Student: The target is a GNAT family acetyltransferase from Neisseriaceae: MPFMNITPLRPEHVEPLARALYLQWHDFAPWSSMDKIRAYYAECLNGENLPLAFAAVGKDGALLGSAALKRHDMEEFPQYEYWLGDVFVLPEHRGTGVGGLLIGHCLAAARQMRLPKLYLYTPDVQSVYEKYGWREIATCRHNGETVSVMELVLEGDGQSG

The starting nanobody, numbered sequentially like the target, is: QVQLQESGGGLVQAGGSLRLSCAAAGRTFSINDMGWFRQAPGKEREFVGTMFLKTGSTYYADSVKGRFIISRDNAKNTVYLQMNSLKPEDTAVYYCAADSGGPPQSLRRQYWGQGTQVTVSS

Predicted starting complex, target first:
Amino acid sequence: MPFMNITPLRPEHVEPLARALYLQWHDFAPWSSMDKIRAYYAECLNGENLPLAFAAVGKDGALLGSAALKRHDMEEFPQYEYWLGDVFVLPEHRGTGVGGLLIGHCLAAARQMRLPKLYLYTPDVQSVYEKYGWREIATCRHNGETVSVMELVLEGDGQSG
Amino acid sequence: QVQLQESGGGLVQAGGSLRLSCAAAGRTFSINDMGWFRQAPGKEREFVGTMFLKTGSTYYADSVKGRFIISRDNAKNTVYLQMNSLKPEDTAVYYCAADSGGPPQSLRRQYWGQGTQVTVSS
């Protein structure tokens, strides 16, 4: 495993993250403009409130990936407030465990913030999230795909039901 | 599941060229990018380059930029790595890699080929 640390997203991470997202995903609305991406991640830098973004950084300070805790990530389910999303591992760093470290850090942060539950949606890797304790609670069509909506109840710091 | 099959590796003289292929089979409709990593003996696996299949954009490691070109055959779910101006330090096992799923939301499923040996001799 290469050396890596997870930190809050910092201003120096925004440009390399925006470039990578734009290069890969500019045909999708959230990632279709460098200015929009920069503005989104600038919001993640300045708040103690959600959205909060985290960066995986290598030994030399290189950006490896990012993930975020967000509010109301899915308009189809306005009753679900807190979400894990925007999980992105730069292509050159795939297969190195970066995604798992980002998810683990996001979970620790959500527990420290005393969030009662954490949602996500995924088209393909439900079994990965089941190992963390997420459970599928719905399926729906979202942006042309069938996705599982998954729920994690946060132990020790969350509210029951 | 997606399976990736590399081909085209071999022995080549320094300064020469070689073209690798990576064919994807199985549930390929969800693949978003396909690209290449390499691993020399005793070294960690390193990124070579990738193509983002929806946009056609390519992205390369600095060590190969200008010498290696990724292209694709739209009809065959296949990407190619054209390696030009090969150097002894390009000697490695080359792995095809693919990532699946939609735009960044959650973790993505990653797939890897078995690898093909490229040896560049002086």

All structures and effects here are computational predictions, unconfirmed by experiment.

How would binding shift with P103→K/S106→A? In the binder's CDR3, P103 rests on target W25 and F28, while S106 hydrogen-bonds to target Y121 and T122.

Tutor: It would probably not shift, so the starting design stays. K103 keeps both aromatic neighbors, and A106 trades hydrogen bonds for packing against target T122 and Y129. The serine's hydroxyl seems dispensable.

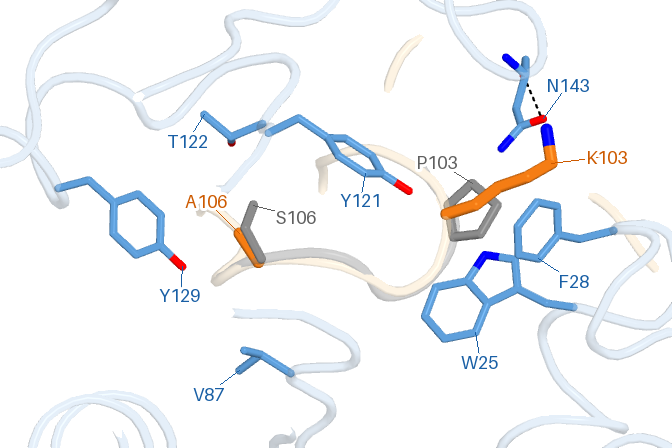
P103→K/S106→A near target W25, F28, T122 and Y129, with old side chains gray, new ones orange and target residues blue. These views use one predicted model apiece and draw its polar contacts as dashes; only those that persist from model to model count as bonds in the text.

Student: Any benefit from A98→L/R109→V in CDR3? A98 grazes target R94, and R109 forms a salt bridge with target D124.

Tutor: No predicted benefit or harm, so neither is kept. L98 makes no lasting contact and V109 touches only target V125, suggesting the bridge contributes little.

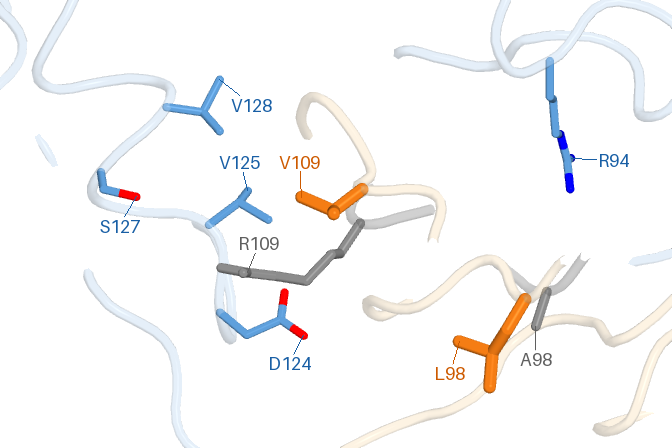
A98→L/R109→V near target R94, D124 and V125.

Student: Would F52→T/Q105→F compromise the hold? F52, in CDR2, lies against target L23, Q24 and P91. Q105, in CDR3, hydrogen-bonds to target D86 and Y121.

Tutor: Yes, likely. The mutant has no reliable pose, so its contacts are unknown. Losing either the ring at 52 or the amide at 105 could be responsible.

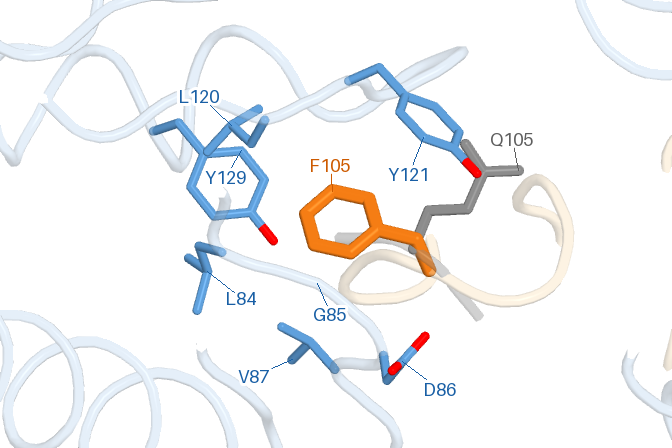
Q105→F near target D86, V87 and Y121.

Student: How would binding respond to T50→M/S100→N? T50, in CDR2, touches target P91, and S100, in CDR3, hydrogen-bonds to target D124.

Tutor: It would likely weaken. No clear binding arrangement emerges, perhaps because one of the larger side chains lacks room.

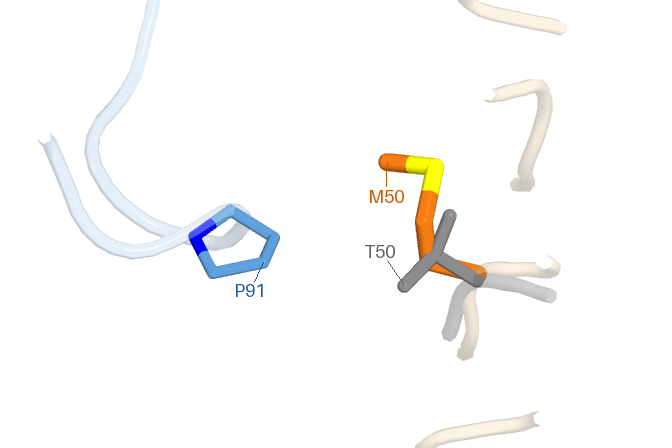
T50→M beside target P91.

Student: Any gain from F52→R/T58→S in CDR2? F52 covers target L23 and P91, while T58 has no stable contact.

Tutor: None, it's a predicted liability, and the pose is uncertain. I suspect the charge placed on a nonpolar patch, though the effects aren't separated.

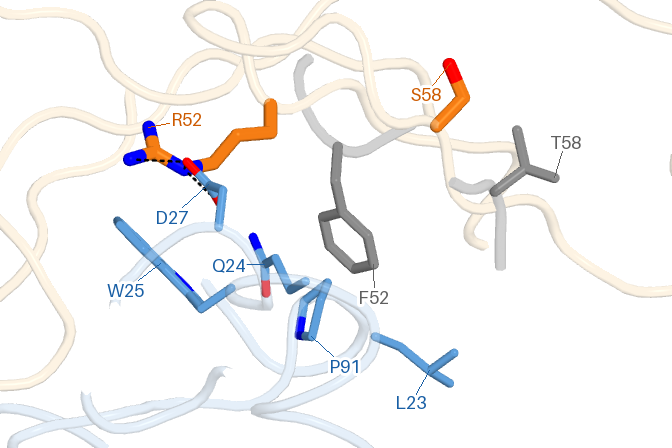
F52→R/T58→S with target L23, Q24 and P91.

Student: Would S57→L/P104→L loosen the grip? S57, in CDR2, touches target L23. P104, in CDR3, nestles among target L21, W25, W31 and F88.

Tutor: Probably, and no convincing pose remains. Leucine may be too bulky for the aromatic cluster around 104, or unsuitable at 57.

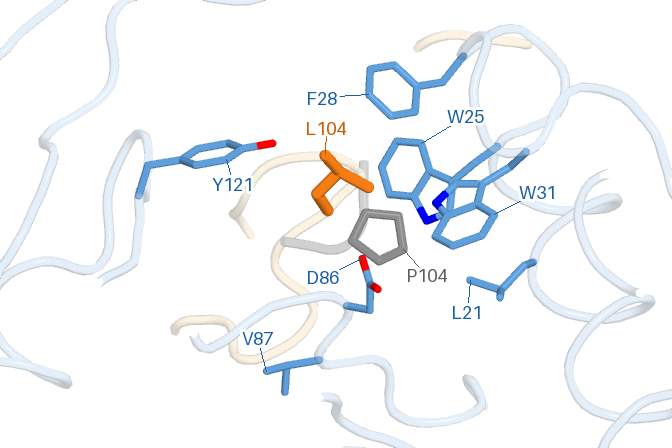
P104→L among target L21, W25 and W31.

Student: What would F52→E/T58→R do? Of the two old residues, only F52 steadily meets the target, at L23, Q24 and P91.

Tutor: Binding would likely weaken, with no dependable pose. Mutants with either charge at 52 have now lost ground, consistent with a need for nonpolar packing.

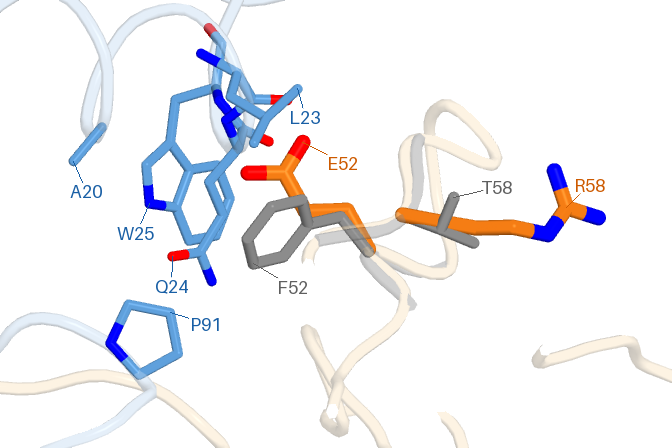
F52→E/T58→R laid onto the earlier design's pose, with target L23, Q24 and P91.

Student: Any benefit from T50→I/S106→R? T50 meets target P91, and S106 sits against target Y121, T122 and Y129.

Tutor: None, the prediction is worse and the placement unresolved. Alanine was tolerated at 106, so arginine may crowd it, though both enlargements at 50 also appear in weaker mutants.

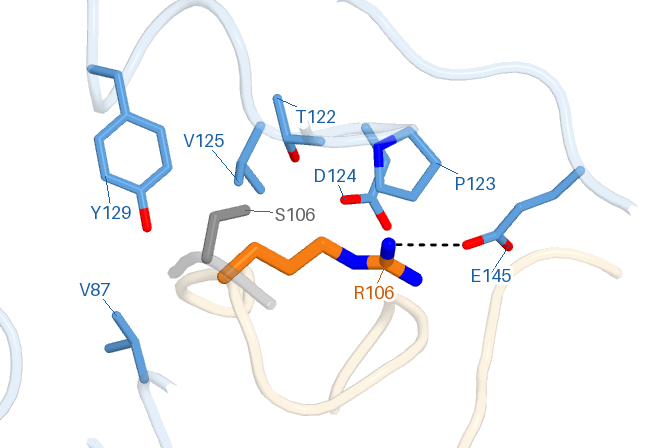
S106→R near target V87, T122 and Y129.

Student: Would P103→Y/R108→Q in CDR3 compromise the hold? P103 contacts target W25 and F28, while R108 skims target W25 and V125.

Tutor: Unlikely; the hold would probably tighten greatly, making this the best design so far. Y103 keeps target W25 and F28 and adds W31, while Q108 only brushes target G95. Broader aromatic packing plausibly outweighs a few contacts lost elsewhere, but removing the arginine could also help.

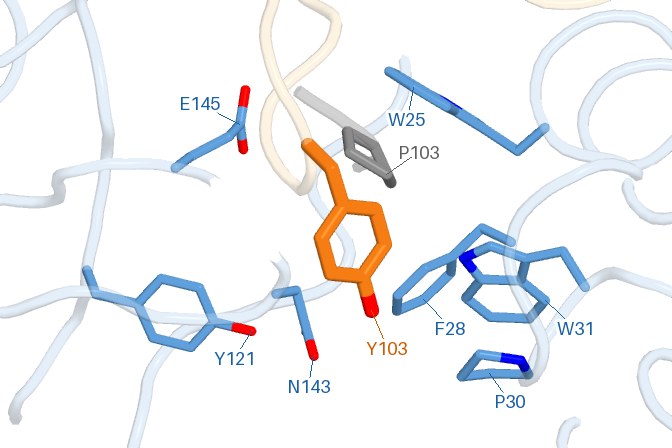
P103→Y beside target W25, F28 and W31.

Student: From that design, how would binding shift with S57→R/G102→Y? S57 hydrogen-bonds to target L23's backbone, and the backbone of G102, in CDR3, bonds to target D124.

Tutor: It would likely weaken sharply. Y102 reaches target P123, H142 and E145, but the pose moves, R57 hardly meets the target, and binder T55 loses its contacts. Added bulk may displace the loops.

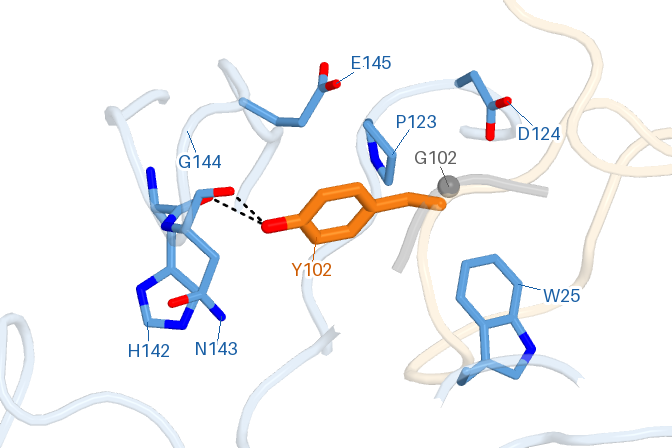
G102→Y near target P123, D124, H142 and E145.

Student: Any advantage in S57→L/Q105→M? S57 bonds to target L23, and Q105 now bonds to target Y121 and Y129.

Tutor: None, it's a large predicted liability with no trustworthy pose. Both replacements remove side chains capable of hydrogen bonding, which may explain it.

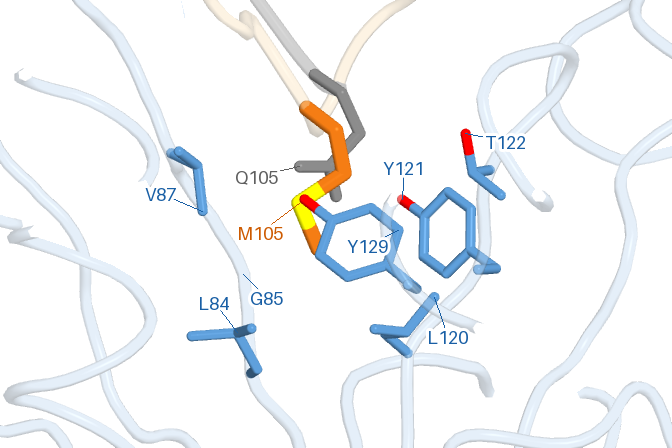
Q105→M near target V87, Y121 and Y129.

Student: Would T55→Q/G102→F undermine the hold? T55, in CDR2, bonds to target L23's backbone and touches H26, while G102 bonds to target D124.

Tutor: Yes, probably severely. Q55 bonds to target Q24 and D27, and F102 meets target P123 and E145, but the bond from 102 to D124 disappears. Both mutants with rings at 102 fare badly, hinting that glycine's size or flexibility matters.

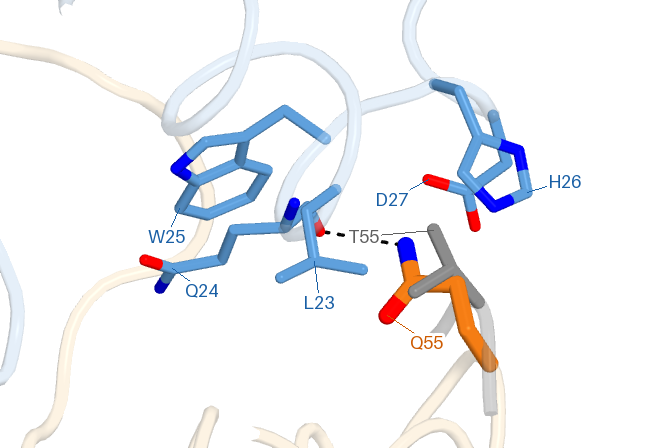
T55→Q near target L23, Q24, H26 and D27.

Student: How would binding change with F52→R/Y103→H? F52 lies on target L23, Q24 and P91, and Y103 on target W25, F28 and W31.

Tutor: It would likely fall steeply, leaving no credible pose. R52 was already in a weaker mutant, so this says little about histidine.

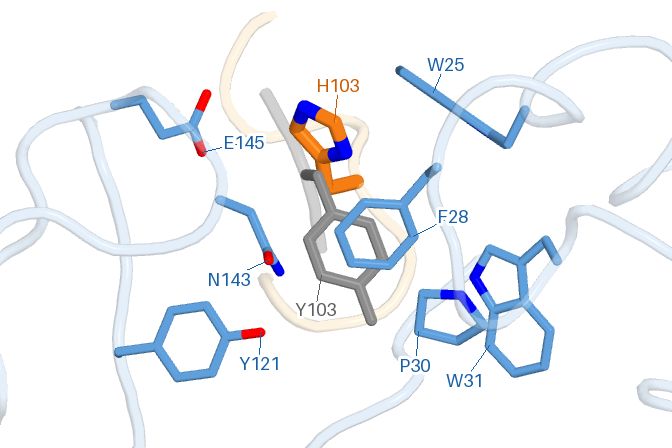
Y103→H beside target W25, F28 and W31.

Student: Any benefit from D99→E/L107→W in CDR3? D99 forms a salt bridge with target R94, and L107 touches target V87 and G99.

Tutor: Yes, a predicted benefit, and this becomes the best design so far. E99 keeps the bridge and adds packing against R94. W107 spreads over target G99, I103, V128 and Y129. The target's glycine may leave room for a broad ring between its helices, though either replacement could drive the gain.

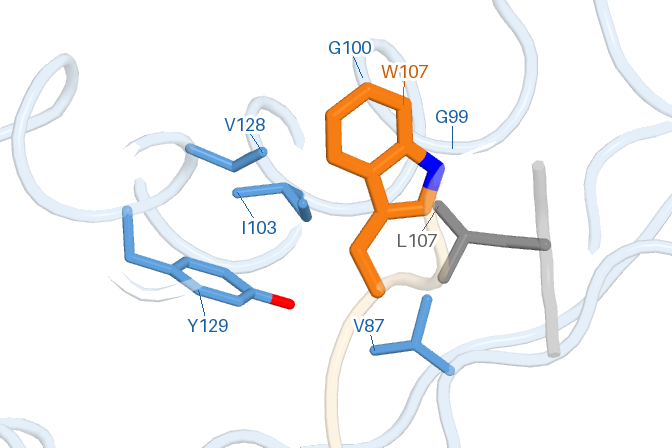
L107→W with target G99, I103, V128 and Y129, the old binder laid onto the new pose.

Student: Would adding R109→K/Q110→W in CDR3 compromise the hold? R109 now just grazes target V125, and Q110 rests on target G95.

Tutor: Yes, likely. K109 has no lasting contact and W110 leans on target R94, while binder S100 loses target D124 and binder P104 loses target W25 and W31. Valine was tolerated at 109, so I suspect the tryptophan disturbs the loop.

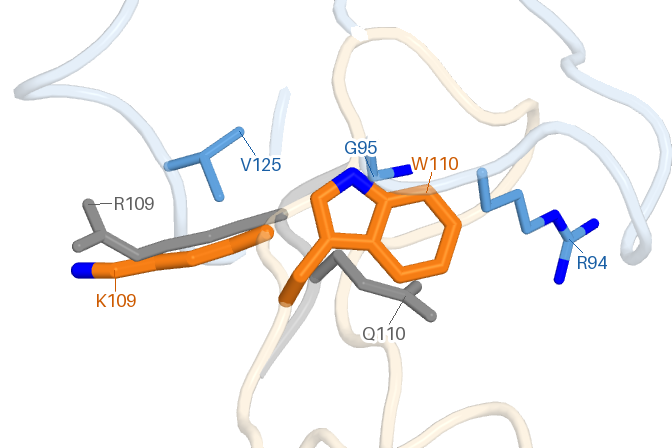
R109→K/Q110→W near target R94, G95 and V125.

Student: How would binding shift with F52→W/S106→R? F52 sits on target L23, Q24 and P91, while S106 bonds to target T122 and touches Y129.

Tutor: It would probably weaken greatly, with no settled pose. Both side chains grow, and either could overfill its site.

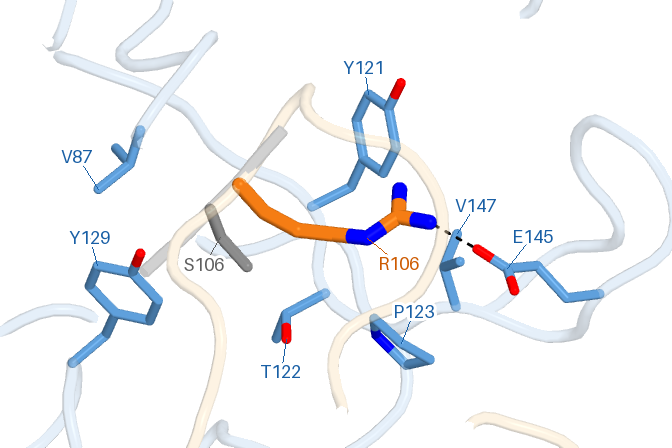
S106→R near target Y121, T122 and Y129.

Student: Any gain from F52→L/S106→T, which alters those same contacts?

Tutor: None, a major loss is predicted, again without a reliable pose. Even these conservative replacements are poorly tolerated together, suggesting that shape matters at one or both positions.

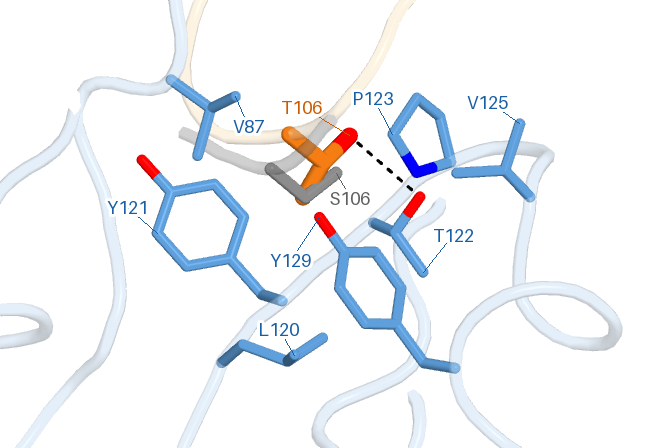
S106→T near target V87, T122 and Y129.

Student: Would S57→E/P104→G compromise the hold? S57 touches and bonds to target L23, while P104 lies against target W25, W31 and F88.

Tutor: Unlikely; it would probably tighten, and both replacements are kept. E57 retains the packing on target L23 and hydrogen-bonds to H26, while G104's backbone bonds to target W31. Glycine may let the loop settle differently, and glutamate offers a hydrogen-bond acceptor that leucine and arginine lacked. Their separate shares are unknown.

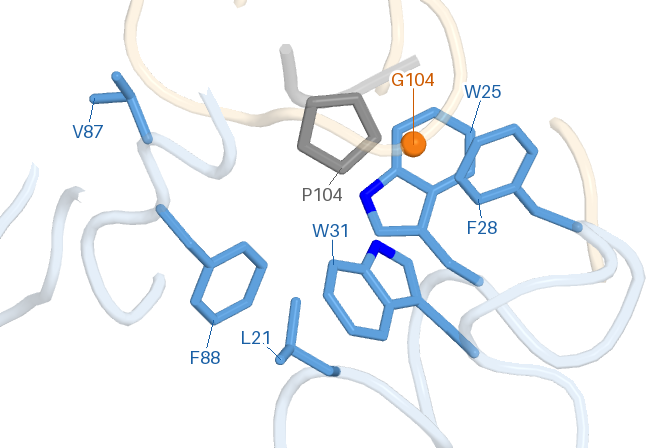
P104→G near target W25, W31 and F88.

Student: Which design comes out best overall?

Tutor: That last mutant, carrying S57→E/D99→E/P103→Y/P104→G/W at 107 from L107→W, together with R108→Q. It is predicted to bind far better than the start, with a confidently modelled interface: QVQLQESGGGLVQAGGSLRLSCAAAGRTFSINDMGWFRQAPGKEREFVGTMFLKTGETYYADSVKGRFIISRDNAKNTVYLQMNSLKPEDTAVYYCAAESGGYGQSWQRQYWGQGTQVTVSS

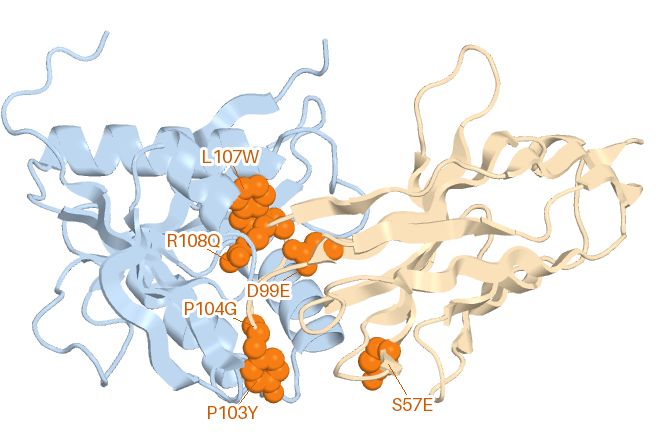
The final complex, target pale blue and binder pale orange, with side chains that differ from the start as orange spheres.

Student: What does this target want from a binder?

Tutor: The predictions favor three main nonpolar contacts: binder F52 on target L23 and P91, Y103 beside target W25 and F28, and W107 against target I103, V128 and Y129. Around them, acidic binder residues D33 and E99 meet target R94, E57 bonds to target H26, and S100 bonds to target D124.

They also favor a compact CDR3 tip, with glycine at 102 and 104 and serine or perhaps alanine at 106. They disfavor replacing F52, enlarging 50, 102 or 106, putting leucine or arginine at 57, making 105 nonpolar, or placing tryptophan at 110. Every replacement came with a partner, so each preference remains an inference.